# Designing a minibinder for a DUF7352 protein

How does a helical protein grip a surface that is partly oily and partly charged? The site on this target, a DUF7352 domain-containing protein from a marine sediment metagenome, mixes hydrophobic side chains and prolines with acidic groups, lysine and exposed backbone. A binder has to cover the nonpolar patches without leaving buried polar groups short of partners. All structures and binding effects here are computed, not measured, and may be mistaken.

Target sequence: MKAVWKYPTKPDIFGHELPEGAQVVHFDMQHGEPTMWVLVDTDAPLDQRPFLVAGTGHELPVDARYIASCIDRELGLVWHLFEPLAGGH

Starting binder sequence: MKSPKEILEELKKEFEEKVKEVKNRREFLKLLNKFVDIIREIVEEFMERPEFYSEEEVEKFRFKMLKFILEKWFEFVKEEEKRKKKKKQ

In silico complex, binder last:
């Protein structure tokens, strides 16, 4: 079965346990926190996935796949969400 | 008083010792989340003392620590996958 679940994010890196094959579908401020919404298969086995949130202008520590951005209007910042990639390709 | 470079090397050593006790991806991400919280606190302390620490120094410290942790994650995942393949054979 498919569902959309939400997970907190925070600046720099963090990890979440997500159903396998989970896809981030929205990233926005909710209740003052940058939050990600993830399309999941609720029957899939769990996987351990790291993510990156970076402010505009910050260098990324590793190669990463861009996912989404959101505007934090209270702080006047823009947050960018990425998934880190293994080195090489 | 320790420099950002000295703290960086101490944290890397502490992380390497703690990761030896990690058995699976779930435990690794718990350790990762804990160390990133520690790094965030240290960065905040550096930023409170701009007469001693430039923004560039602090950003280099953050960057190097995050890169180190993520590279260890990818190494851990790769080694775990090798062990699973050997058991199957």
């Amino acid at each position: 079965m498919k569902a959309v679940w939400k997970y907190p994010t925070k600046p720099d890196i963090f990890g979440h346990e997500l159903p396998e094959g989970a896809q981030v579908v929205h990233f926005d401020m909710q209740h003052g926190e940058p939050t990600m919404w993830v399309l999941v298969d609720t029957d899939a086995p769990l996987d351990q996935r790291p993510f990156l949130v970076a402010g505009t202008g910050h260098e990324l520590p590793v190669d990463a796949r861009y996912i989404a951005s959101c505007i934090d209007r209270e702080l006047g910042l823009v947050w960018h969400l990425f998934e880190p990639l293994a080195g090489g390709h | 008083m320790k420099s950002p470079k000295e703290i960086l090397e101490e944290l890397k050593k502490e992380f390497e010792e703690k990761v030896k006790e990690v058995k699976n991806r779930r435990e690794f991400l718990k350790l990762l989340n804990k160390f990133v919280d520690i790094i965030r606190e240290i960065v905040e302390e550096f930023m409170e003392r701009p007469e001693f620490y430039s923004e560039e120094e602090v950003e280099k410290f953050r960057f190097k620590m995050l890169k180190f942790i993520l590279e260890k994650w990818f190494e851990f995942v790769k080694e775990e996958e090798k062990r699973k393949k050997k058991k199957k054979q």

The 89-residue binder meets the target with its second and third helices. Each mutant carries one substitution and is compared with the parent, meaning the best design so far.

## R to Y at position 25

What happens to affinity when the binder takes R to Y at position 25?

Prediction: Affinity falls sharply. In the parent, this helix 2 arginine forms a salt bridge with target D47 and rests against Q48. With tyrosine, no reliable bound arrangement emerges, so its contacts cannot be described. A rigid ring may be a poor replacement for a flexible, charged chain at this polar spot.

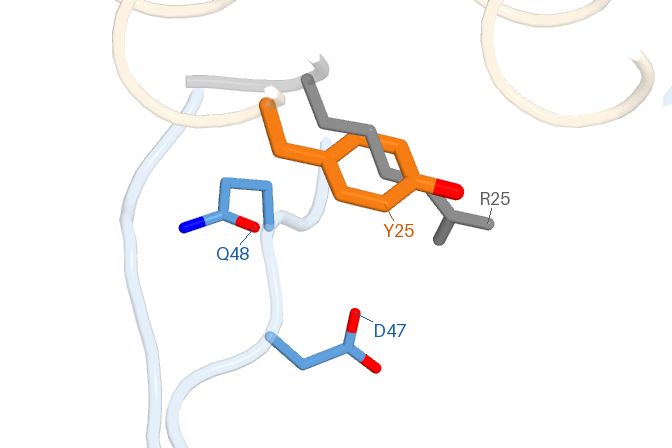
R to Y at binder position 25, with the old side chain gray, the new one orange, and target D47 and Q48 blue. Dashes in these pictures mark polar contacts in a single prediction; some don't hold up in repeat predictions, and the text doesn't count them.

## E to G at position 59

Would E to G at position 59 change how the binder holds the target?

Prediction: No, binding is essentially the same. The binder's E59, in helix 3, has no lasting contact with the target, and neither does glycine. Removing the side chain apparently costs the interface little, and the parent stays.

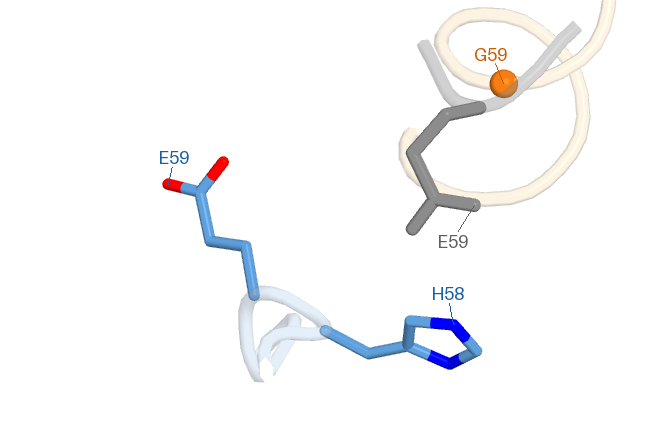
E to G at binder position 59, shown with the target's H58 and its own E59.

## R to I at position 25

How would you describe the impact of R to I at position 25 on binding?

Prediction: Negative, most likely. Isoleucine still touches target Q48 but cannot form the salt bridge with D47. Together with the tyrosine mutant, this suggests that largely nonpolar side chains are a poor match for these polar neighbors.

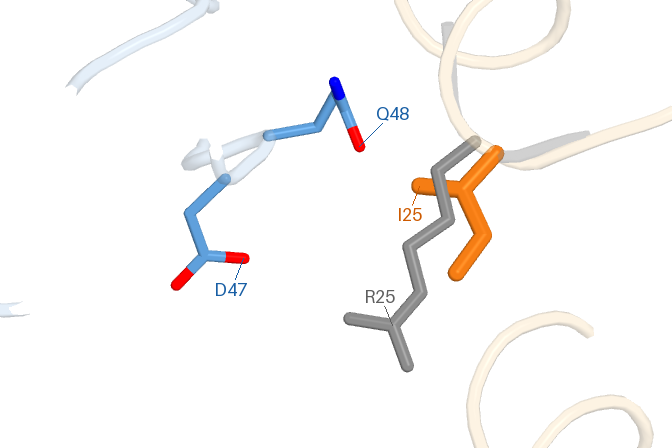
R to I at binder position 25, beside target D47 and Q48.

## L to E at position 29

Would the mutant with L to E at position 29 outcompete the parent for the target?

Prediction: No, plausibly it would lose by a wide margin. Binder L29, in helix 2, lies against target G15 and Q48, whereas the glutamate mutant has no dependable modelled placement. Because glycine has no side chain, leucine can nestle close to the target strand. A carboxylate there would probably give up water for little in return.

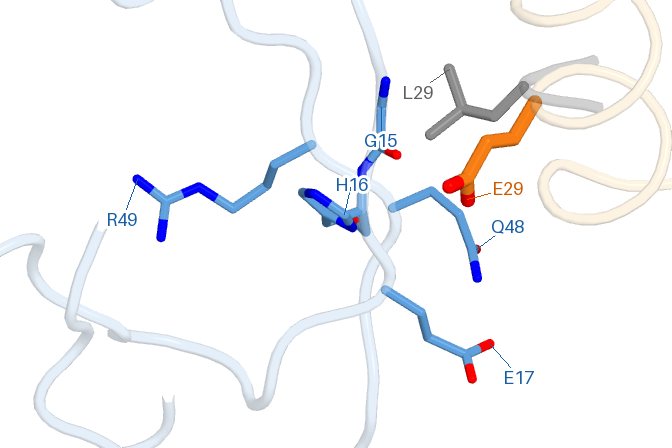
L to E at binder position 29, with target G15, H16, E17, Q48 and R49.

## R to S at position 26

What does R to S at position 26 do to affinity?

Prediction: Affinity rises. This helix 2 position trades a salt bridge with target E17 for a hydrogen bond to the same residue, and adds contact with Q48. The gain comes even though binder R25 loses its salt bridge with D47. A short hydroxyl side chain may fit more comfortably than a long arginine. This mutant becomes the parent.

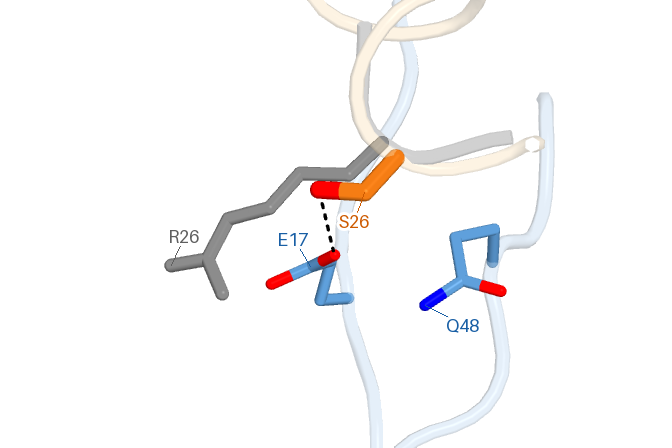
R to S at binder position 26, near target E17 and Q48.

## L to T at position 66

Would L to T at position 66 leave the binder binding any differently from the parent?

Prediction: Yes, more strongly. In helix 3, leucine touches target D12, I13 and P61, and threonine keeps the last two. Elsewhere, binder V36 reaches target K10, and binder K67 gains a hydrogen bond to the backbone of P61. The smaller, partly polar residue may let the helices settle better at this boundary between charged and oily surface. The substitution is carried forward alongside S26.

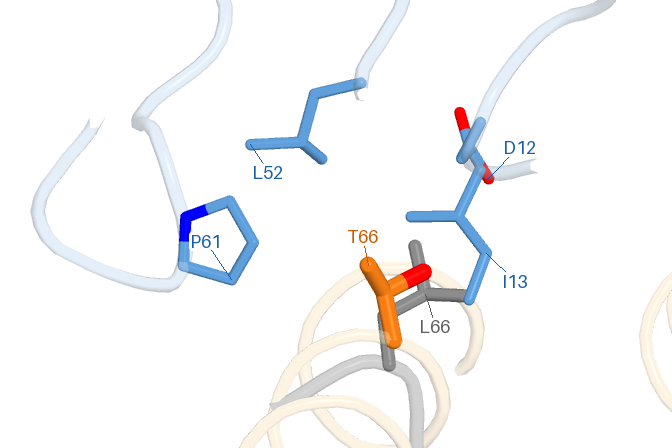
L to T at binder position 66, among target D12, I13, L52 and P61.

## L to Y at position 29

What is the likely impact of L to Y at position 29 on binding?

Prediction: Strongly negative. In the current parent, leucine touches target G15, H16 and Q48, but tyrosine keeps only Q48. Binder L32 also comes away from target I13 and F14, and binder S26 loses its hydrogen bond to E17. The return of the R25 salt bridge with target D47 does not compensate. The ring seems too bulky for the space leucine fills.

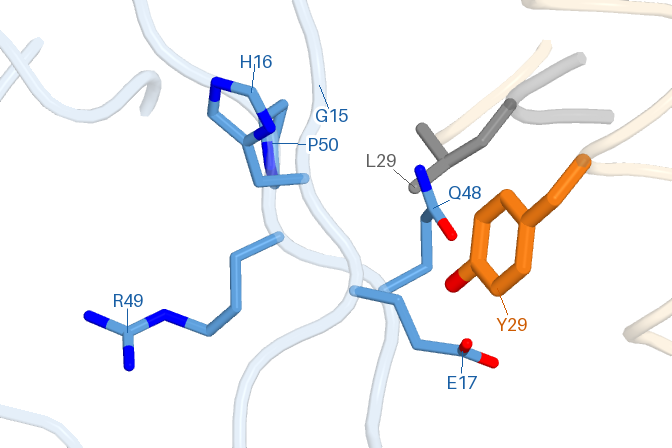
L to Y at binder position 29, with target G15, H16, E17 and Q48 through P50.

## R to K at position 62

Would a binder with R to K at position 62 outcompete the parent?

Prediction: Plausibly not; they look evenly matched. The helix 3 arginine forms a salt bridge with target D12, while lysine simply lies against that residue. Binder L70 also loses contact with target I13. The salt bridge appears dispensable, at least when the positive charge remains. The parent is kept.

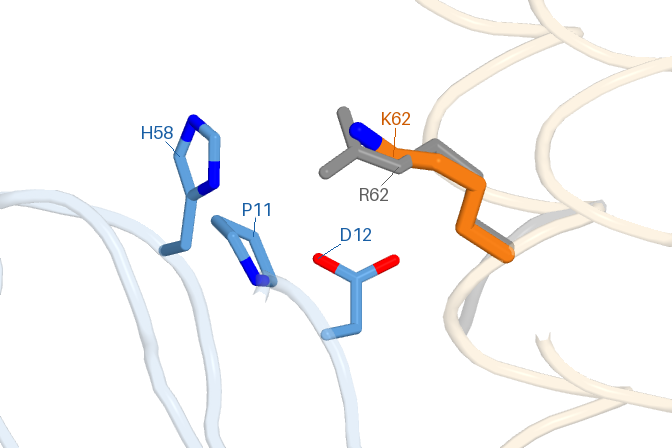
R to K at binder position 62, near target P11, D12 and H58.

## K to L at position 67

What happens to affinity with K to L at position 67?

Prediction: Affinity holds steady. This helix 3 lysine leans on target P61 and hydrogen bonds to its backbone. Leucine gives up the bond but keeps the packing, suggesting that a stretch of hydrocarbon against the proline is enough. The substitution is not adopted.

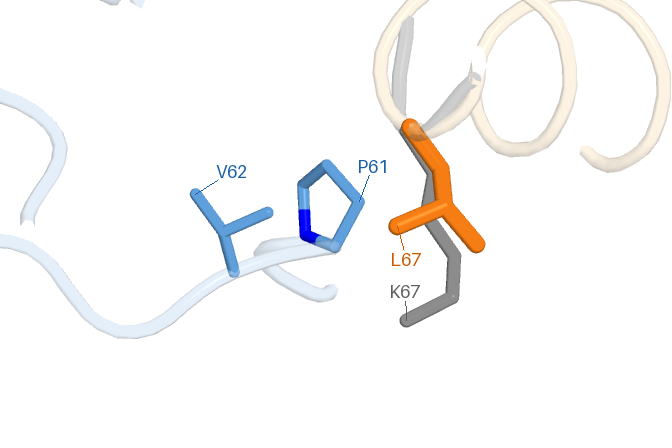
K to L at binder position 67, beside target P61 and V62.

## L to V at position 29

Does L to V at position 29 alter binding relative to the parent?

Prediction: Yes, binding is much weaker. Valine retains target G15 and Q48 but misses H16. Binder S26 loses its hydrogen bond to E17 and binder V36 leaves K10, although R25 regains its salt bridge with target D47. With charged, larger and smaller replacements all faring badly, the position seems to need leucine's shape as well as its hydrophobicity.

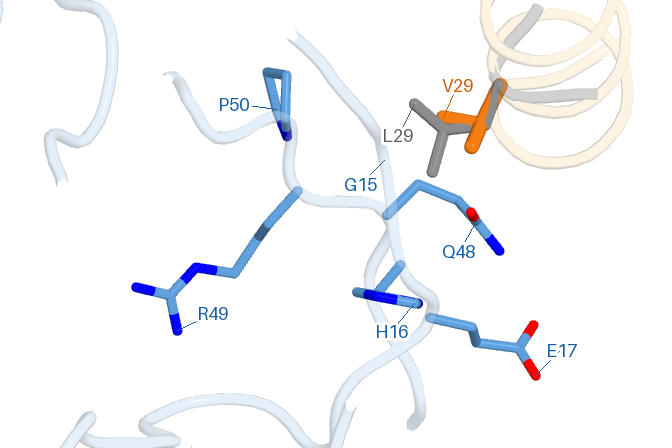
L to V at binder position 29, with target G15, H16, E17 and Q48 through P50.

## F to K at position 74

How would you rate the effect of F to K at position 74 on binding?

Prediction: Heavily negative, most likely. The phenylalanine in helix 3 covers target P84, L85 and A86, whereas lysine touches only A86. Binder V36 also loses contact with target K10. A slender, charged chain probably cannot cover this nonpolar patch as a broad aromatic ring does.

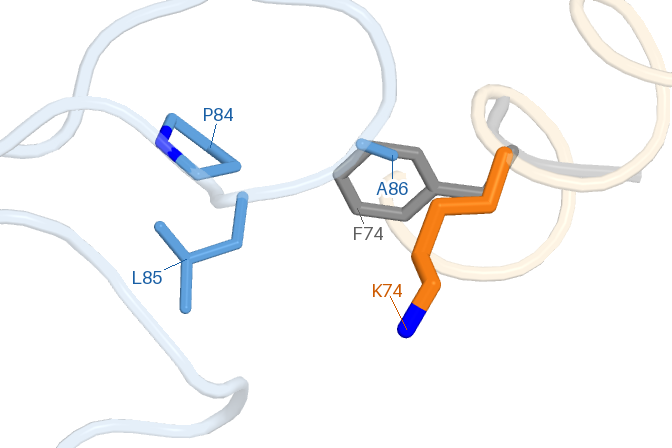
F to K at binder position 74, against target P84, L85 and A86.

## K to R at position 67

Would the mutant with K to R at position 67 beat the parent to the target?

Prediction: Probably not; the two look about equal. Arginine stays against target P61 without lysine's backbone hydrogen bond, and binder V36 loses contact with target K10. As with leucine here, neither that bond nor the kind of side-chain tip seems to matter much. The parent keeps its lysine.

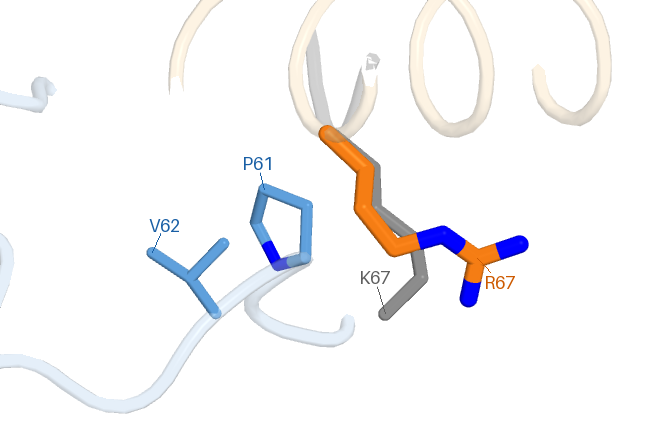
K to R at binder position 67, beside target P61 and V62.

## V to I at position 36

How does affinity respond to V to I at position 36?

Prediction: Affinity falls. Valine, in helix 2, touches target K10 and I13, while isoleucine touches only I13. The added carbon brings no new partner, so it may instead crowd the interface and hold the helix away from the target.

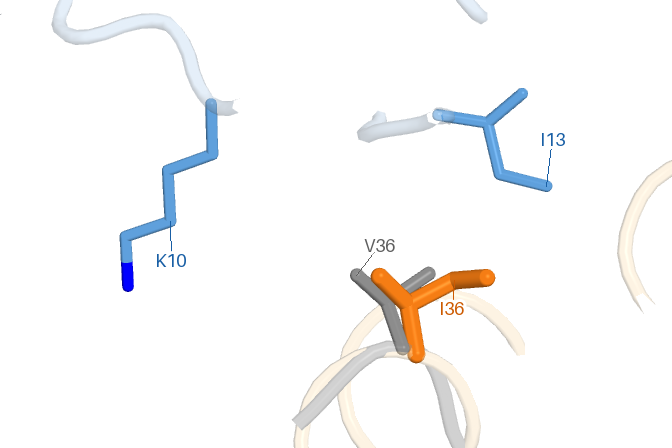
V to I at binder position 36, facing target K10 and I13.

## L to K at position 70

Would L to K at position 70 make the binder bind any differently?

Prediction: Yes, far more weakly. This helix 3 leucine sits among target I13, V62 and P84. Lysine keeps I13 but leaves the other two, contacting D12 and forming a salt bridge with it, and the binder shifts on the target. Binder T66, F74 and V77 pick up contacts with target D12, P61 and A86, respectively. Meanwhile binder R25 loses Q48, S26 loses its bond to E17, and L29 loses H16. The new ion pair appears to be poor compensation for vacating a hydrophobic patch.

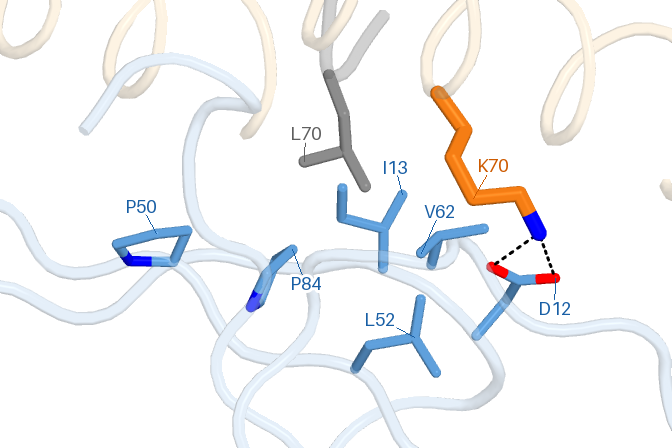
L to K at binder position 70, with target D12, I13, P50, L52, V62 and P84.

## V to G at position 36

How would you describe the impact of V to G at position 36 on binding?

Prediction: Strongly positive, most likely. Valine contacts target K10 and I13, while glycine only grazes I13. Its neighbors gain, however: binder N33 now packs against target G15, and binder R40 against P11, with a new hydrogen bond to the backbone of I13. Glycine usually destabilizes a helix, but here removing bulk may let helix 2 approach more closely, which also fits the decline with isoleucine. This mutant becomes the parent, retaining S26 and T66.

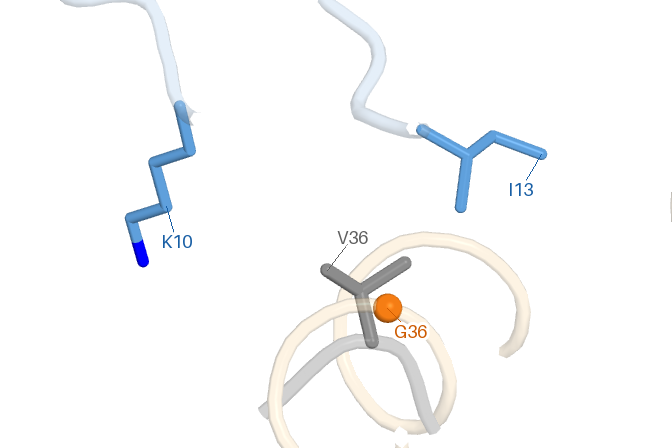
V to G at binder position 36, facing target K10 and I13.

## R to E at position 25

Would the mutant with R to E at position 25 outcompete the parent?

Prediction: Plausibly not; they look evenly matched. In this parent, binder R25 has no salt bridge with target D47 and only touches Q48. Glutamate does the same, though binder S26 loses its hydrogen bond to E17. A flexible polar chain may matter more here than the sign of its charge, bearing in mind that tyrosine and isoleucine were tested in the starting design. Arginine stays.

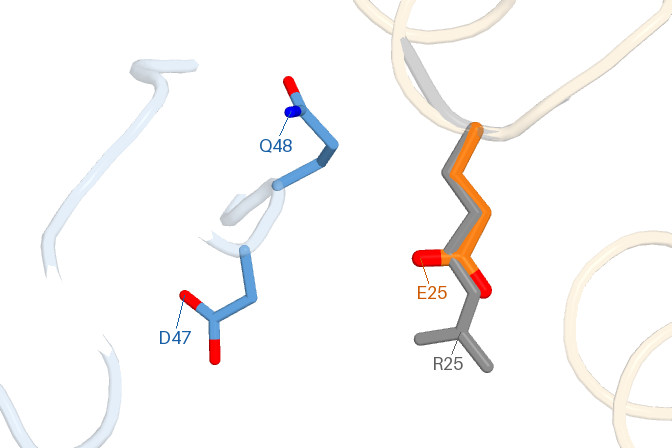
R to E at binder position 25, beside target D47 and Q48.

## F to L at position 63

What happens to affinity when F to L at position 63 is introduced?

Prediction: Affinity is about unchanged. Both side chains reach from helix 3 to the target's E59, L60 and P61. This loop seems to accept a sizeable hydrophobic partner whether or not it is aromatic. The parent is retained.

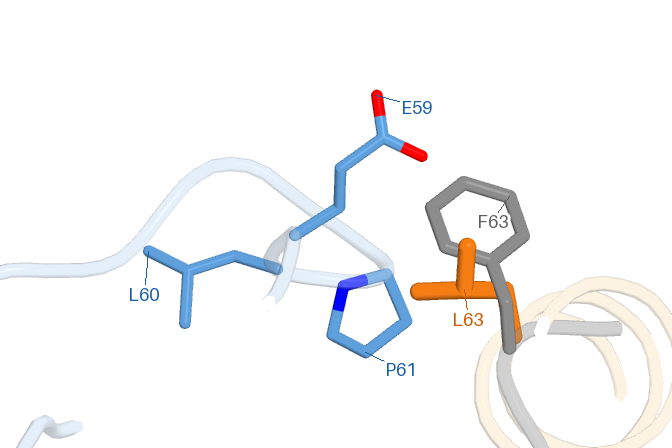
F to L at binder position 63, against target E59, L60 and P61.

## N to Y at position 33

Would N to Y at position 33 change the strength of binding?

Prediction: Yes, it weakens. The helix 2 asparagine lies against target G15 and hydrogen bonds to its backbone. Tyrosine gives up both interactions and touches K10 and F14 instead, while binder L29 gains contact with target P50. The new packing apparently does not make up for a compact amide that pairs with the strand's exposed backbone.

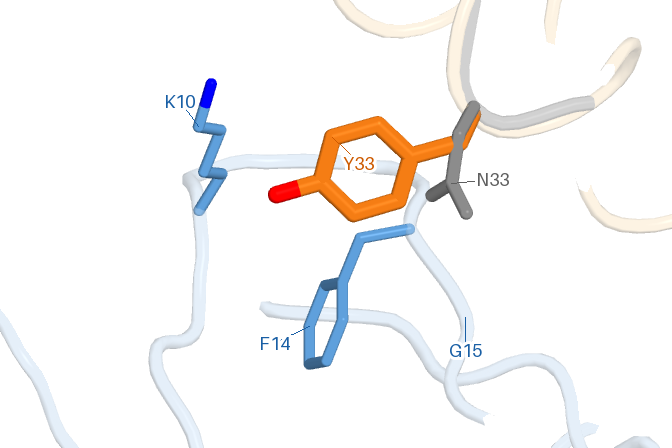
N to Y at binder position 33, with target K10, F14 and G15.

## R to V at position 40

What impact would you expect R to V at position 40 to have on binding?

Prediction: A negative one, most likely. The helix 2 arginine lies along target K10 and P11 and hydrogen bonds to the backbones of P11 and I13, despite sitting close to the positive charge of K10. Valine removes that like-charge pairing but scarcely reaches P11. Binder T66 also loses the packing and hydrogen bond it has with target D12 in this parent. Arginine's reach and bonding seem to outweigh any repulsion.

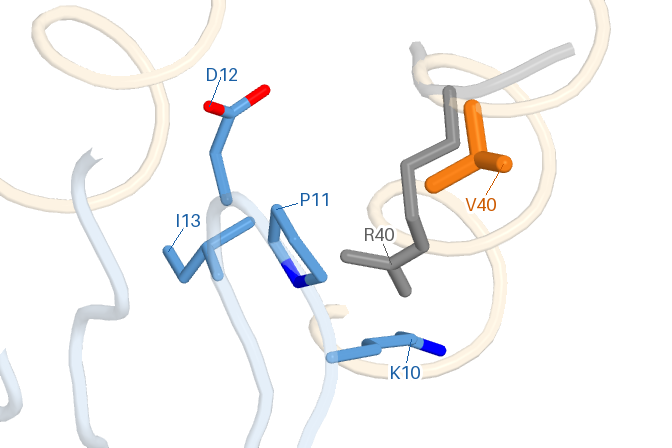
R to V at binder position 40, near target K10, P11, D12 and I13.

## The overall best design

The best design combines R to S at position 26, L to T at position 66 and V to G at position 36. It is predicted to bind much better than the starting design, and its interface is modelled with confidence.

Final binder sequence: MKSPKEILEELKKEFEEKVKEVKNRSEFLKLLNKFGDIIREIVEEFMERPEFYSEEEVEKFRFKMTKFILEKWFEFVKEEEKRKKKKKQ

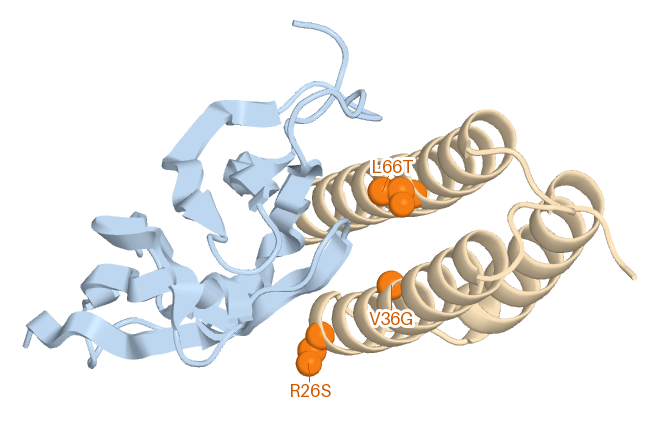
The final complex, with the target pale blue, the binder pale orange and the side chains that differ from the start as orange spheres.

## What this target wants from a binder

The predictions favor well-fitted hydrophobic anchors: binder L29 against target G15, H16 and Q48, binder L70 among I13, P50, L52, V62 and P84, and binder F74 over P84 through A86. Binder L32 and I69 also contact target I13, and W73 meets Q48 and P50, though these binder positions are untested.

Around the anchors, the predictions favor binder N33 and R40, which hydrogen bond to the target's backbone, and small residues at three positions: glycine at 36, and serine at 26 and threonine at 66 for bonding to target E17 and D12. There is more latitude at binder position 63 (F or L), 62 (R or K), 67 (K, L or R), 59 (E or G) and 25 (R or E).

The models argue against charge at the anchors, resizing L29, adding bulk at position 36, placing tyrosine or isoleucine at 25, and giving up the backbone hydrogen bonds from 33 and 40. On this surface, close fit is expected to do more for binding than added salt bridges.